Scientist: The target is the RNA-binding protein KhpA from Chloroflexota: MDYKKLHDLLEFIAKGLVNDPESVKVDSSIEENTVHLKLSVATEDIGRVIGKQGRVANSIRHLLRAAASREGMQVIMDVVEPE

The starting nanobody, numbered sequentially, is: QVQLVESGGGLVQAGGSLRLSCAASGRTGGINIMGWFRQAPGKERDIVAAINAGSGSTYYADSVKGRFTISRDNAKNTVYLQMNSLKPEDTAVYYCNAMYYDDDEDDFYLSWGQGTQVTVSS

In silico complex, binder last:
Amino acid sequence: MDYKKLHDLLEFIAKGLVNDPESVKVDSSIEENTVHLKLSVATEDIGRVIGKQGRVANSIRHLLRAAASREGMQVIMDVVEPE
Amino acid sequence: QVQLVESGGGLVQAGGSLRLSCAASGRTGGINIMGWFRQAPGKERDIVAAINAGSGSTYYADSVKGRFTISRDNAKNTVYLQMNSLKPEDTAVYYCNAMYYDDDEDDFYLSWGQGTQVTVSS
């Protein structure tokens, strides 16, 4: 039930992958049994977190789903553009 | 390519301690994150702890906070998991993991070790 761990996990991973970890921001919310995570990174880092054909983003999603499954939860992650 | 070799697993009484080691070899210069996952029978593989290879920042699953400590020997590309106050529910195969991002290929690489069995008897 505590989805803060999914938020914290995504933030931890993203900060490890990007050139500007200070710009990493994760917004989280829960709807029923699904956690929604929005990952924002510096513009120059968007390609790093998405990867070719979305492969990096999908790898991150795989790790998040494993962690969410232990809690009986689903997770959706989107990479969003910064403002 | 990164190869990971775990060691230190075994059988231990509840309340006991074990220290797991994971040695990384091969193309280790680009490793971003190293960590430990575990898989109990009939369960999915679940994160235990991870460490940022650069900053040293750590992440712990709630179920192990205060009992497990992840650390890294930068000189040896080795990560450790000190497991104290072990409980029967900690019984699992423990896998070492390394996350590597290759700037030139714009690809994410995730390497796993073969796993080491930890069994905690009551």

Colleague: Every structure and effect here is predicted; nothing comes from binding measurements.

Scientist: The first trial puts isoleucine in place of Thr58 and asparagine in place of Tyr59, in the binder's CDR2. What happens?

Colleague: Thr58 grazes target Phe12, while Tyr59 lies against Asp8, Leu9 and Phe12 and hydrogen-bonds to the Lys5 backbone. The pair scores far below the start, which remains the parent sequence. Asn59 keeps only Phe12, though either mutation could be responsible.

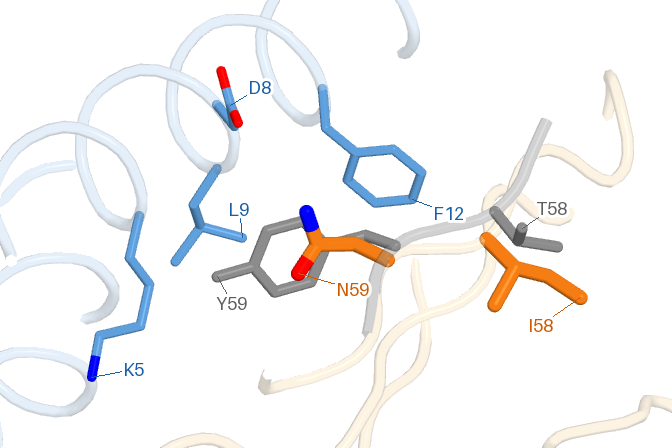
Isoleucine and asparagine in place of Thr58 and Tyr59 (old gray, new orange), with target Lys5, Asp8, Leu9 and Phe12 (blue). Here and below, any dashes link polar atoms that lie close in one sampled model; the description keeps to bonds found in a majority of the models.

Scientist: And serine in place of Gly29, in CDR1?

Colleague: Gly29 has no lasting target contact. Predicted affinity is essentially unchanged, so glycine stays. Serine likewise finds no partner.

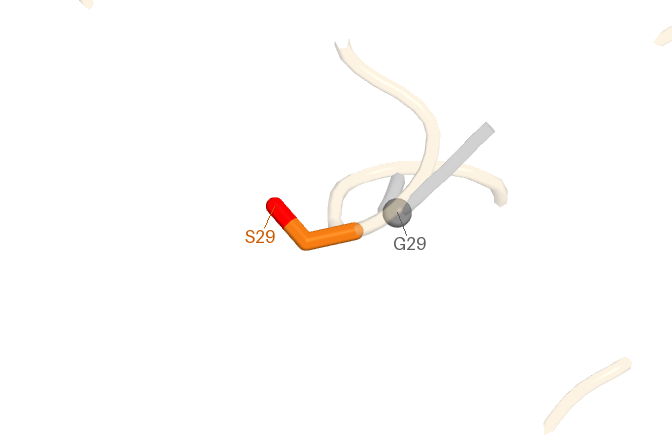
Serine in place of Gly29, with no target residue nearby.

Scientist: What about leucine in place of Met99 and tryptophan in place of Tyr101, in CDR3?

Colleague: Met99 touches target Leu63, and Tyr101 touches Arg48. This scores above the start and becomes the parent sequence. Leu99 meets target Leu17, Trp101 rests against Arg48, and binder Phe108 gains a backbone hydrogen bond to Arg55. The broader ring may cover arginine better, but this trial cannot apportion credit.

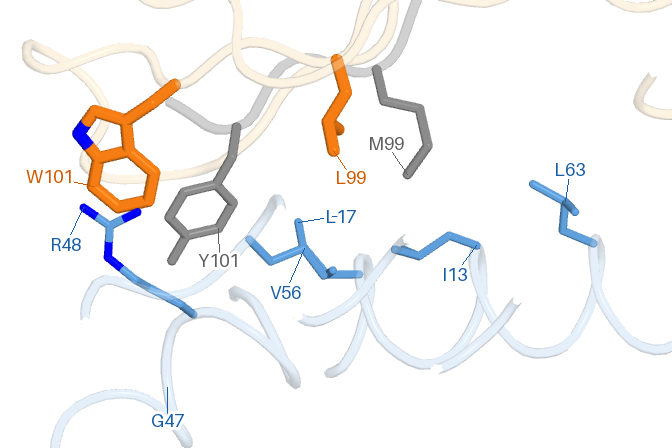
Leucine and tryptophan in place of Met99 and Tyr101, near target Leu17, Arg48 and Leu63.

Scientist: Isoleucine in place of Asn32, in CDR1, with tryptophan in place of Tyr59?

Colleague: Asn32 hydrogen-bonds to the target's Gly16 backbone; Tyr59 covers Asp8, Leu9 and Phe12. Predicted affinity is much lower. The binder shifts, with Ile32 against target Leu17 and Trp59 against Lys5, Leu9 and Phe12. Isoleucine's side chain cannot hydrogen-bond, which may contribute.

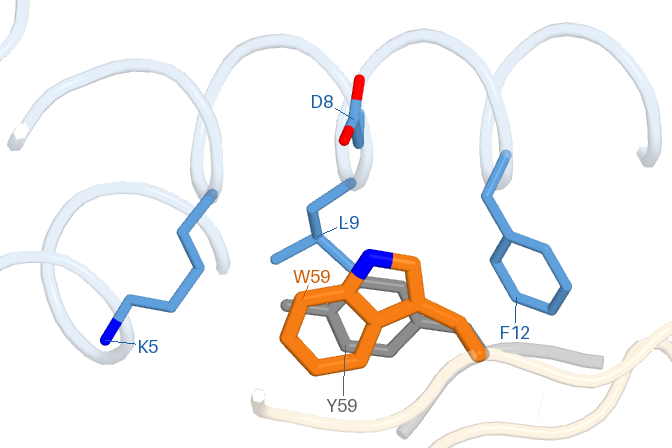
Tryptophan in place of Tyr59, beside target Lys5, Asp8, Leu9 and Phe12.

Scientist: What does tyrosine in place of Trp101 do alone?

Colleague: Trp101 leans on target Arg48. The reversal is computed to be strongly unfavorable. Tyrosine hardly reaches Arg48, and the backbone bond from binder Phe108 to Arg55 disappears, suggesting that tryptophan drives the earlier gain.

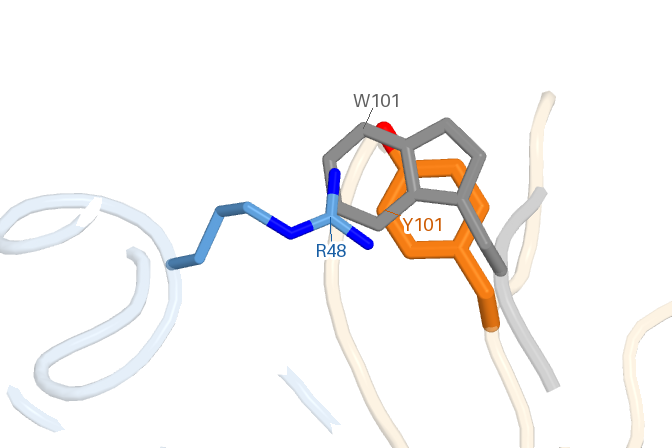
Tyrosine in place of Trp101, beside target Arg48.

Scientist: And arginine in place of Leu99?

Colleague: Leu99 sits against target Leu17. The variant scores far below the parent sequence. Arginine hydrogen-bonds to target Ser59 instead, probably a poor exchange that brings charge into a hydrophobic patch.

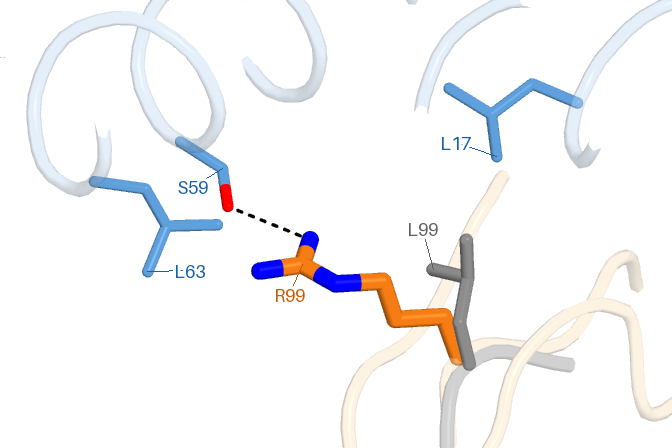
Arginine in place of Leu99, near target Leu17, Ser59 and Leu63.

Scientist: How about lysine in place of Tyr59, with leucine in place of Phe108 in CDR3?

Colleague: Tyr59 contacts target Asp8, Leu9 and Phe12; Phe108 contacts Leu17 and Arg48, besides bonding to Arg55. Predicted affinity is far lower. Lys59 keeps those neighbors, while Leu108 touches Leu17 and Val56 and its backbone bonds to Ser59. The binder moves, and its Asp46 loses a salt bridge to Arg70, possibly part of the cost.

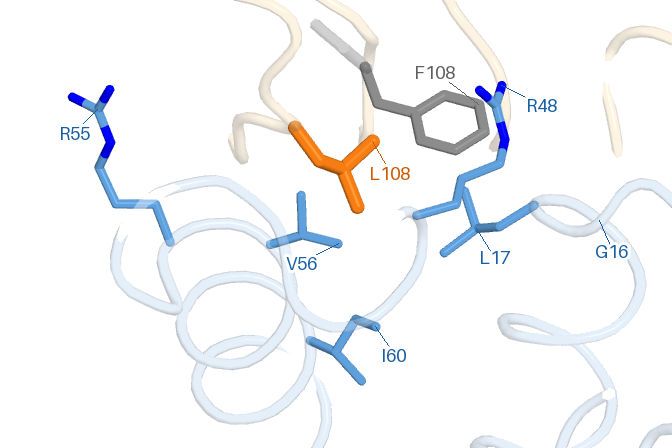
Leucine in place of Phe108, near target Leu17, Arg48, Arg55 and Val56.

Scientist: And tryptophan in place of both Tyr59 and Phe108?

Colleague: Their rings lie by target Phe12 and Leu17, respectively. The combination is computed to be unfavorable. Trp59 adds target Lys5, while Trp108 adds Val56 and a hydrogen bond to the Arg48 backbone. These contacts do not explain the decline.

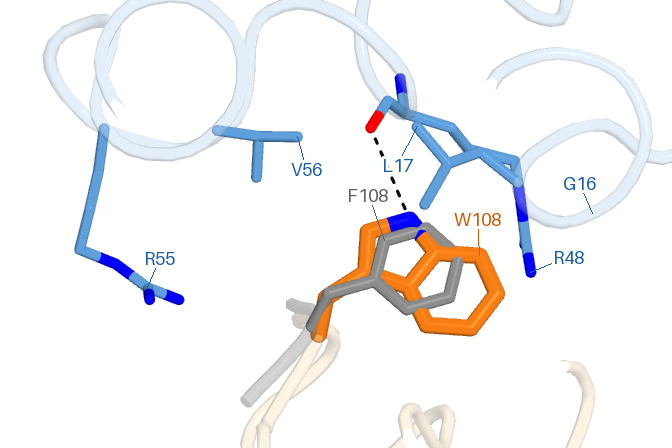
Tryptophan in place of Phe108, near target Leu17, Arg48, Arg55 and Val56.

Scientist: Aspartate in place of Ser57, in CDR2?

Colleague: Ser57 only brushes target Phe12. The mutation scores about level with the parent sequence and is not kept. Aspartate is just as peripheral, which probably explains the tolerance.

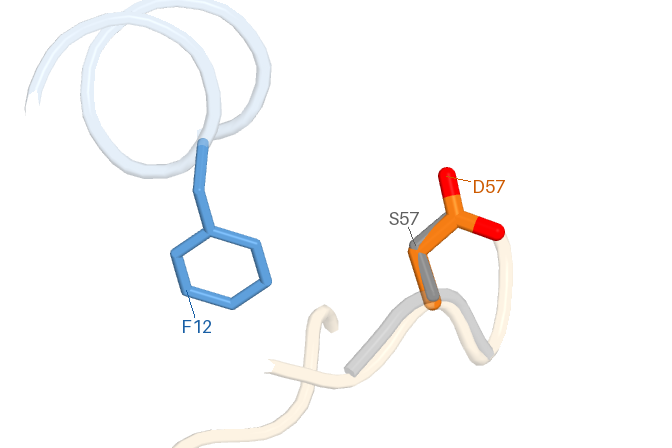
Aspartate in place of Ser57, near target Phe12.

Scientist: What follows from phenylalanine in place of Trp101?

Colleague: The tryptophan's partner is target Arg48. Predicted affinity is much lower. Like tyrosine, phenylalanine scarcely meets Arg48, and binder Phe108 loses its bond to Arg55. A single aromatic ring seems too small.

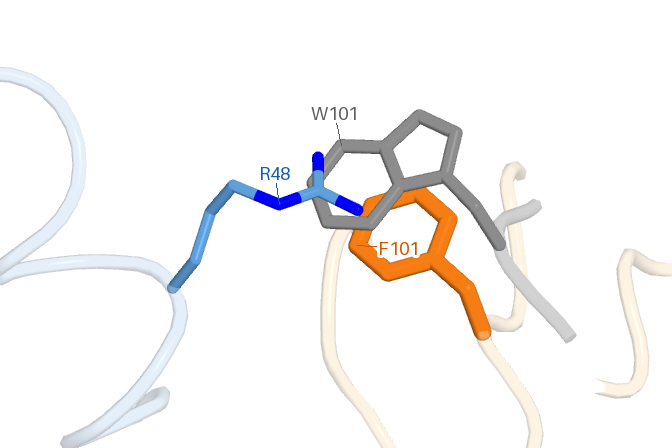
Phenylalanine in place of Trp101, beside target Arg48.

Scientist: In CDR2, isoleucine in place of Asn52 and phenylalanine in place of Ser57?

Colleague: Both original residues skim target Phe12, and Asn52 also skims Lys15 and Gly16. This scores below the parent sequence. Ile52 settles against all three, Phe57 stays marginal, and binder Tyr59 loses Asp8. The closer packing leaves the drop unexplained.

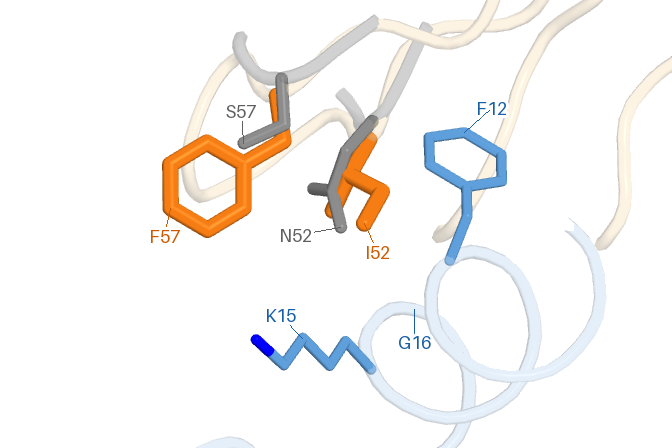
Isoleucine and phenylalanine in place of Asn52 and Ser57, near target Phe12, Lys15 and Gly16.

Scientist: And serine in place of Phe108?

Colleague: Phe108 presses on target Leu17 and Arg48, with its backbone bonded to Arg55. Serine is computed to be highly unfavorable. It touches only target Val56, suggesting that this site needs more hydrophobic bulk.

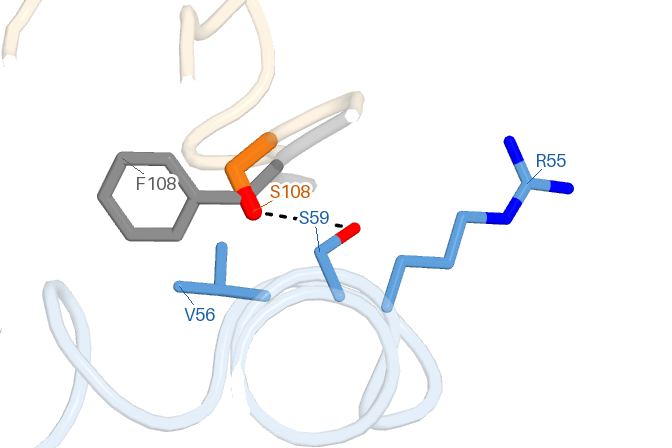
Serine in place of Phe108, with the old binder overlaid on the new pose, near target Arg55, Val56 and Ser59.

Scientist: What about isoleucine in place of Leu99?

Colleague: Leu99 contacts target Leu17. Predicted affinity is higher, making this the parent sequence. Ile99 keeps Leu17, while binder Ile33, Phe108 and Leu110 gain target Ile13, Val56 and Ser59, respectively. Branching nearer the backbone may help the surrounding side chains fit.

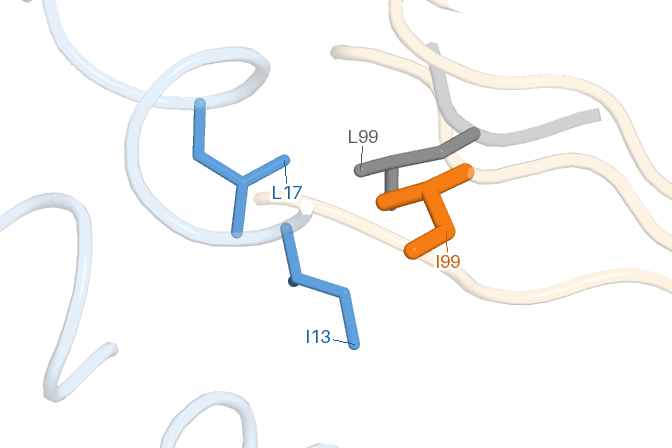
Isoleucine in place of Leu99, beside target Ile13 and Leu17.

Scientist: In CDR3, glutamine in place of Trp101 and tyrosine in place of Asp107?

Colleague: Trp101 covers target Arg48. Asp107 lies along the target's Gly51–Lys52 loop, bonds to the Lys52 backbone and forms a salt bridge with Arg55. The pair scores far below the parent sequence. Gln101 only grazes Arg48, and Tyr107 stays on the loop without either polar interaction. Both losses plausibly matter.

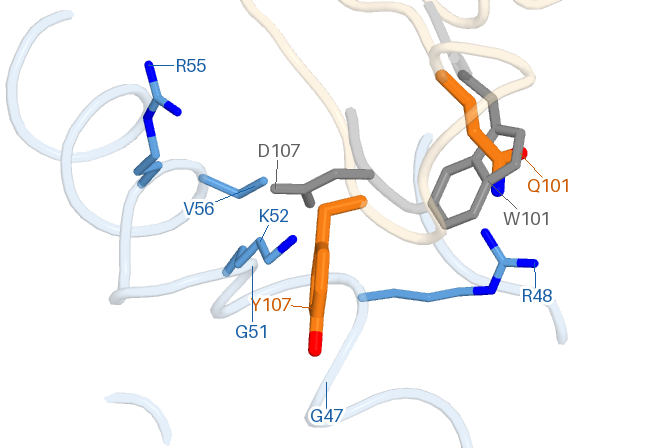
Glutamine and tyrosine in place of Trp101 and Asp107, near target Arg48, Gly51, Lys52 and Arg55.

Scientist: Glutamate in place of Tyr59, with glutamine in place of Tyr109 in CDR3?

Colleague: Tyr59 bonds to the target's Lys5 backbone and touches Asp8, Leu9 and Phe12; Tyr109 touches Arg55. Predicted affinity is about the same, and the parent sequence stays. Glu59 keeps Phe12 but sits near the like-charged Asp8, and Gln109 has no stable contact. The contacts do not account for this tolerance, which suggests Tyr59 is not indispensable.

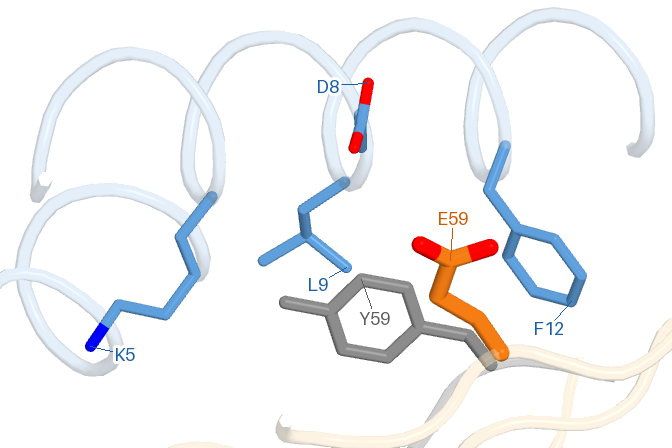
Glutamate in place of Tyr59, beside target Lys5, Asp8, Leu9 and Phe12.

Scientist: How about aspartate in place of Trp101 and glutamate in place of Asp107?

Colleague: Trp101 meets target Arg48, while Asp107 holds the loop and Arg55. Together the mutations are computed to be unfavorable. Asp101 forms a salt bridge with Arg48, and Glu107 preserves the old interactions while reaching Val56. Charge pairing may not replace tryptophan's broad surface, though neither mutation is isolated.

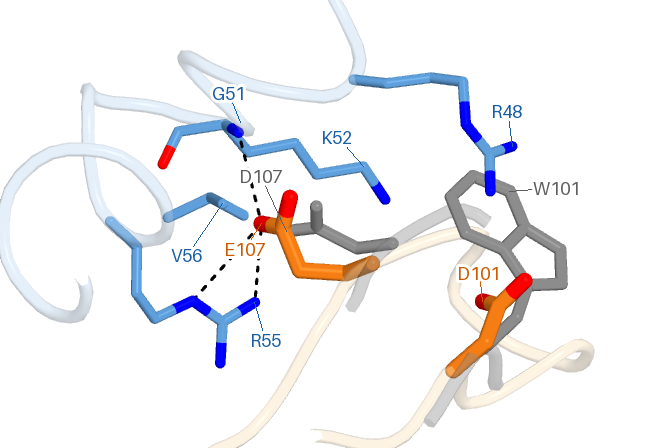
Aspartate and glutamate in place of Trp101 and Asp107, near target Arg48, Lys52, Arg55 and Val56.

Scientist: And methionine in place of Ala53 in CDR2, with glutamate in place of Leu110 in CDR3?

Colleague: Ala53 has no persistent contact; Leu110 touches target Ser59 and Leu63. This scores above the parent sequence and replaces it. Neither new residue steadily contacts the target. Elsewhere, binder Tyr60 gains a backbone hydrogen bond to target Lys5, while Tyr59 trades its bond to Lys5 for packing. The cause of the gain is unclear.

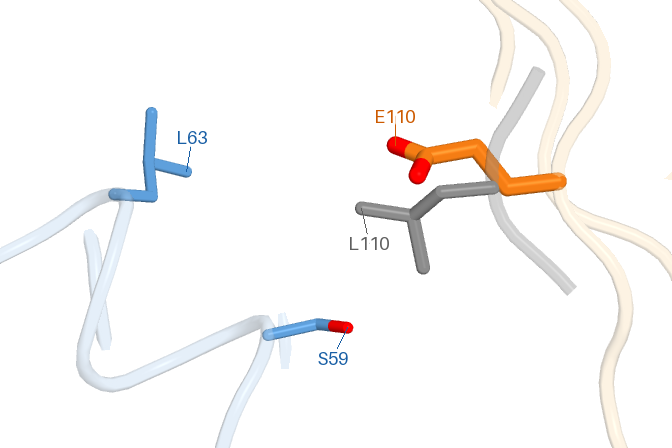
Glutamate in place of Leu110, with target Ser59 and Leu63.

Scientist: Which design is best overall?

Colleague: The one carrying Met53, Ile99, Trp101 and Glu110, which scores far above the start and has a confidently predicted interface: QVQLVESGGGLVQAGGSLRLSCAASGRTGGINIMGWFRQAPGKERDIVAAINMGSGSTYYADSVKGRFTISRDNAKNTVYLQMNSLKPEDTAVYYCNAIYWDDDEDDFYESWGQGTQVTVSS

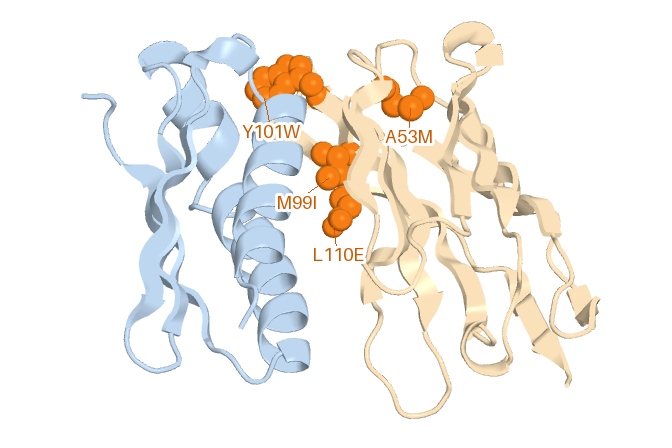
The final complex, with the target pale blue, the binder pale orange and side chains differing from the start as orange spheres.

Scientist: So what does this target want from a binder?

Colleague: The predictions chiefly favor a CDR3 with tryptophan at 101 against target Arg48, isoleucine at 99 against Leu17, and phenylalanine at 108 among Leu17, Arg48 and Val56. An acidic residue at 107 appears to suit target Arg55, though that evidence comes from paired mutations.

Around this core, the favored design keeps binder Asn32 bonded to the Gly16 backbone, Ile33, Ala50 and Tyr59 around target Phe12, and Phe37 against target Leu63. Framework Asp46 and Asp62 pair with target Arg70 and Lys5.

The predictions argue against smaller side chains at 101, arginine at 99 and serine at 108. Extra bulk at 59 and 108 together, or at 52 and 57 together, adds contacts yet lowers predicted affinity.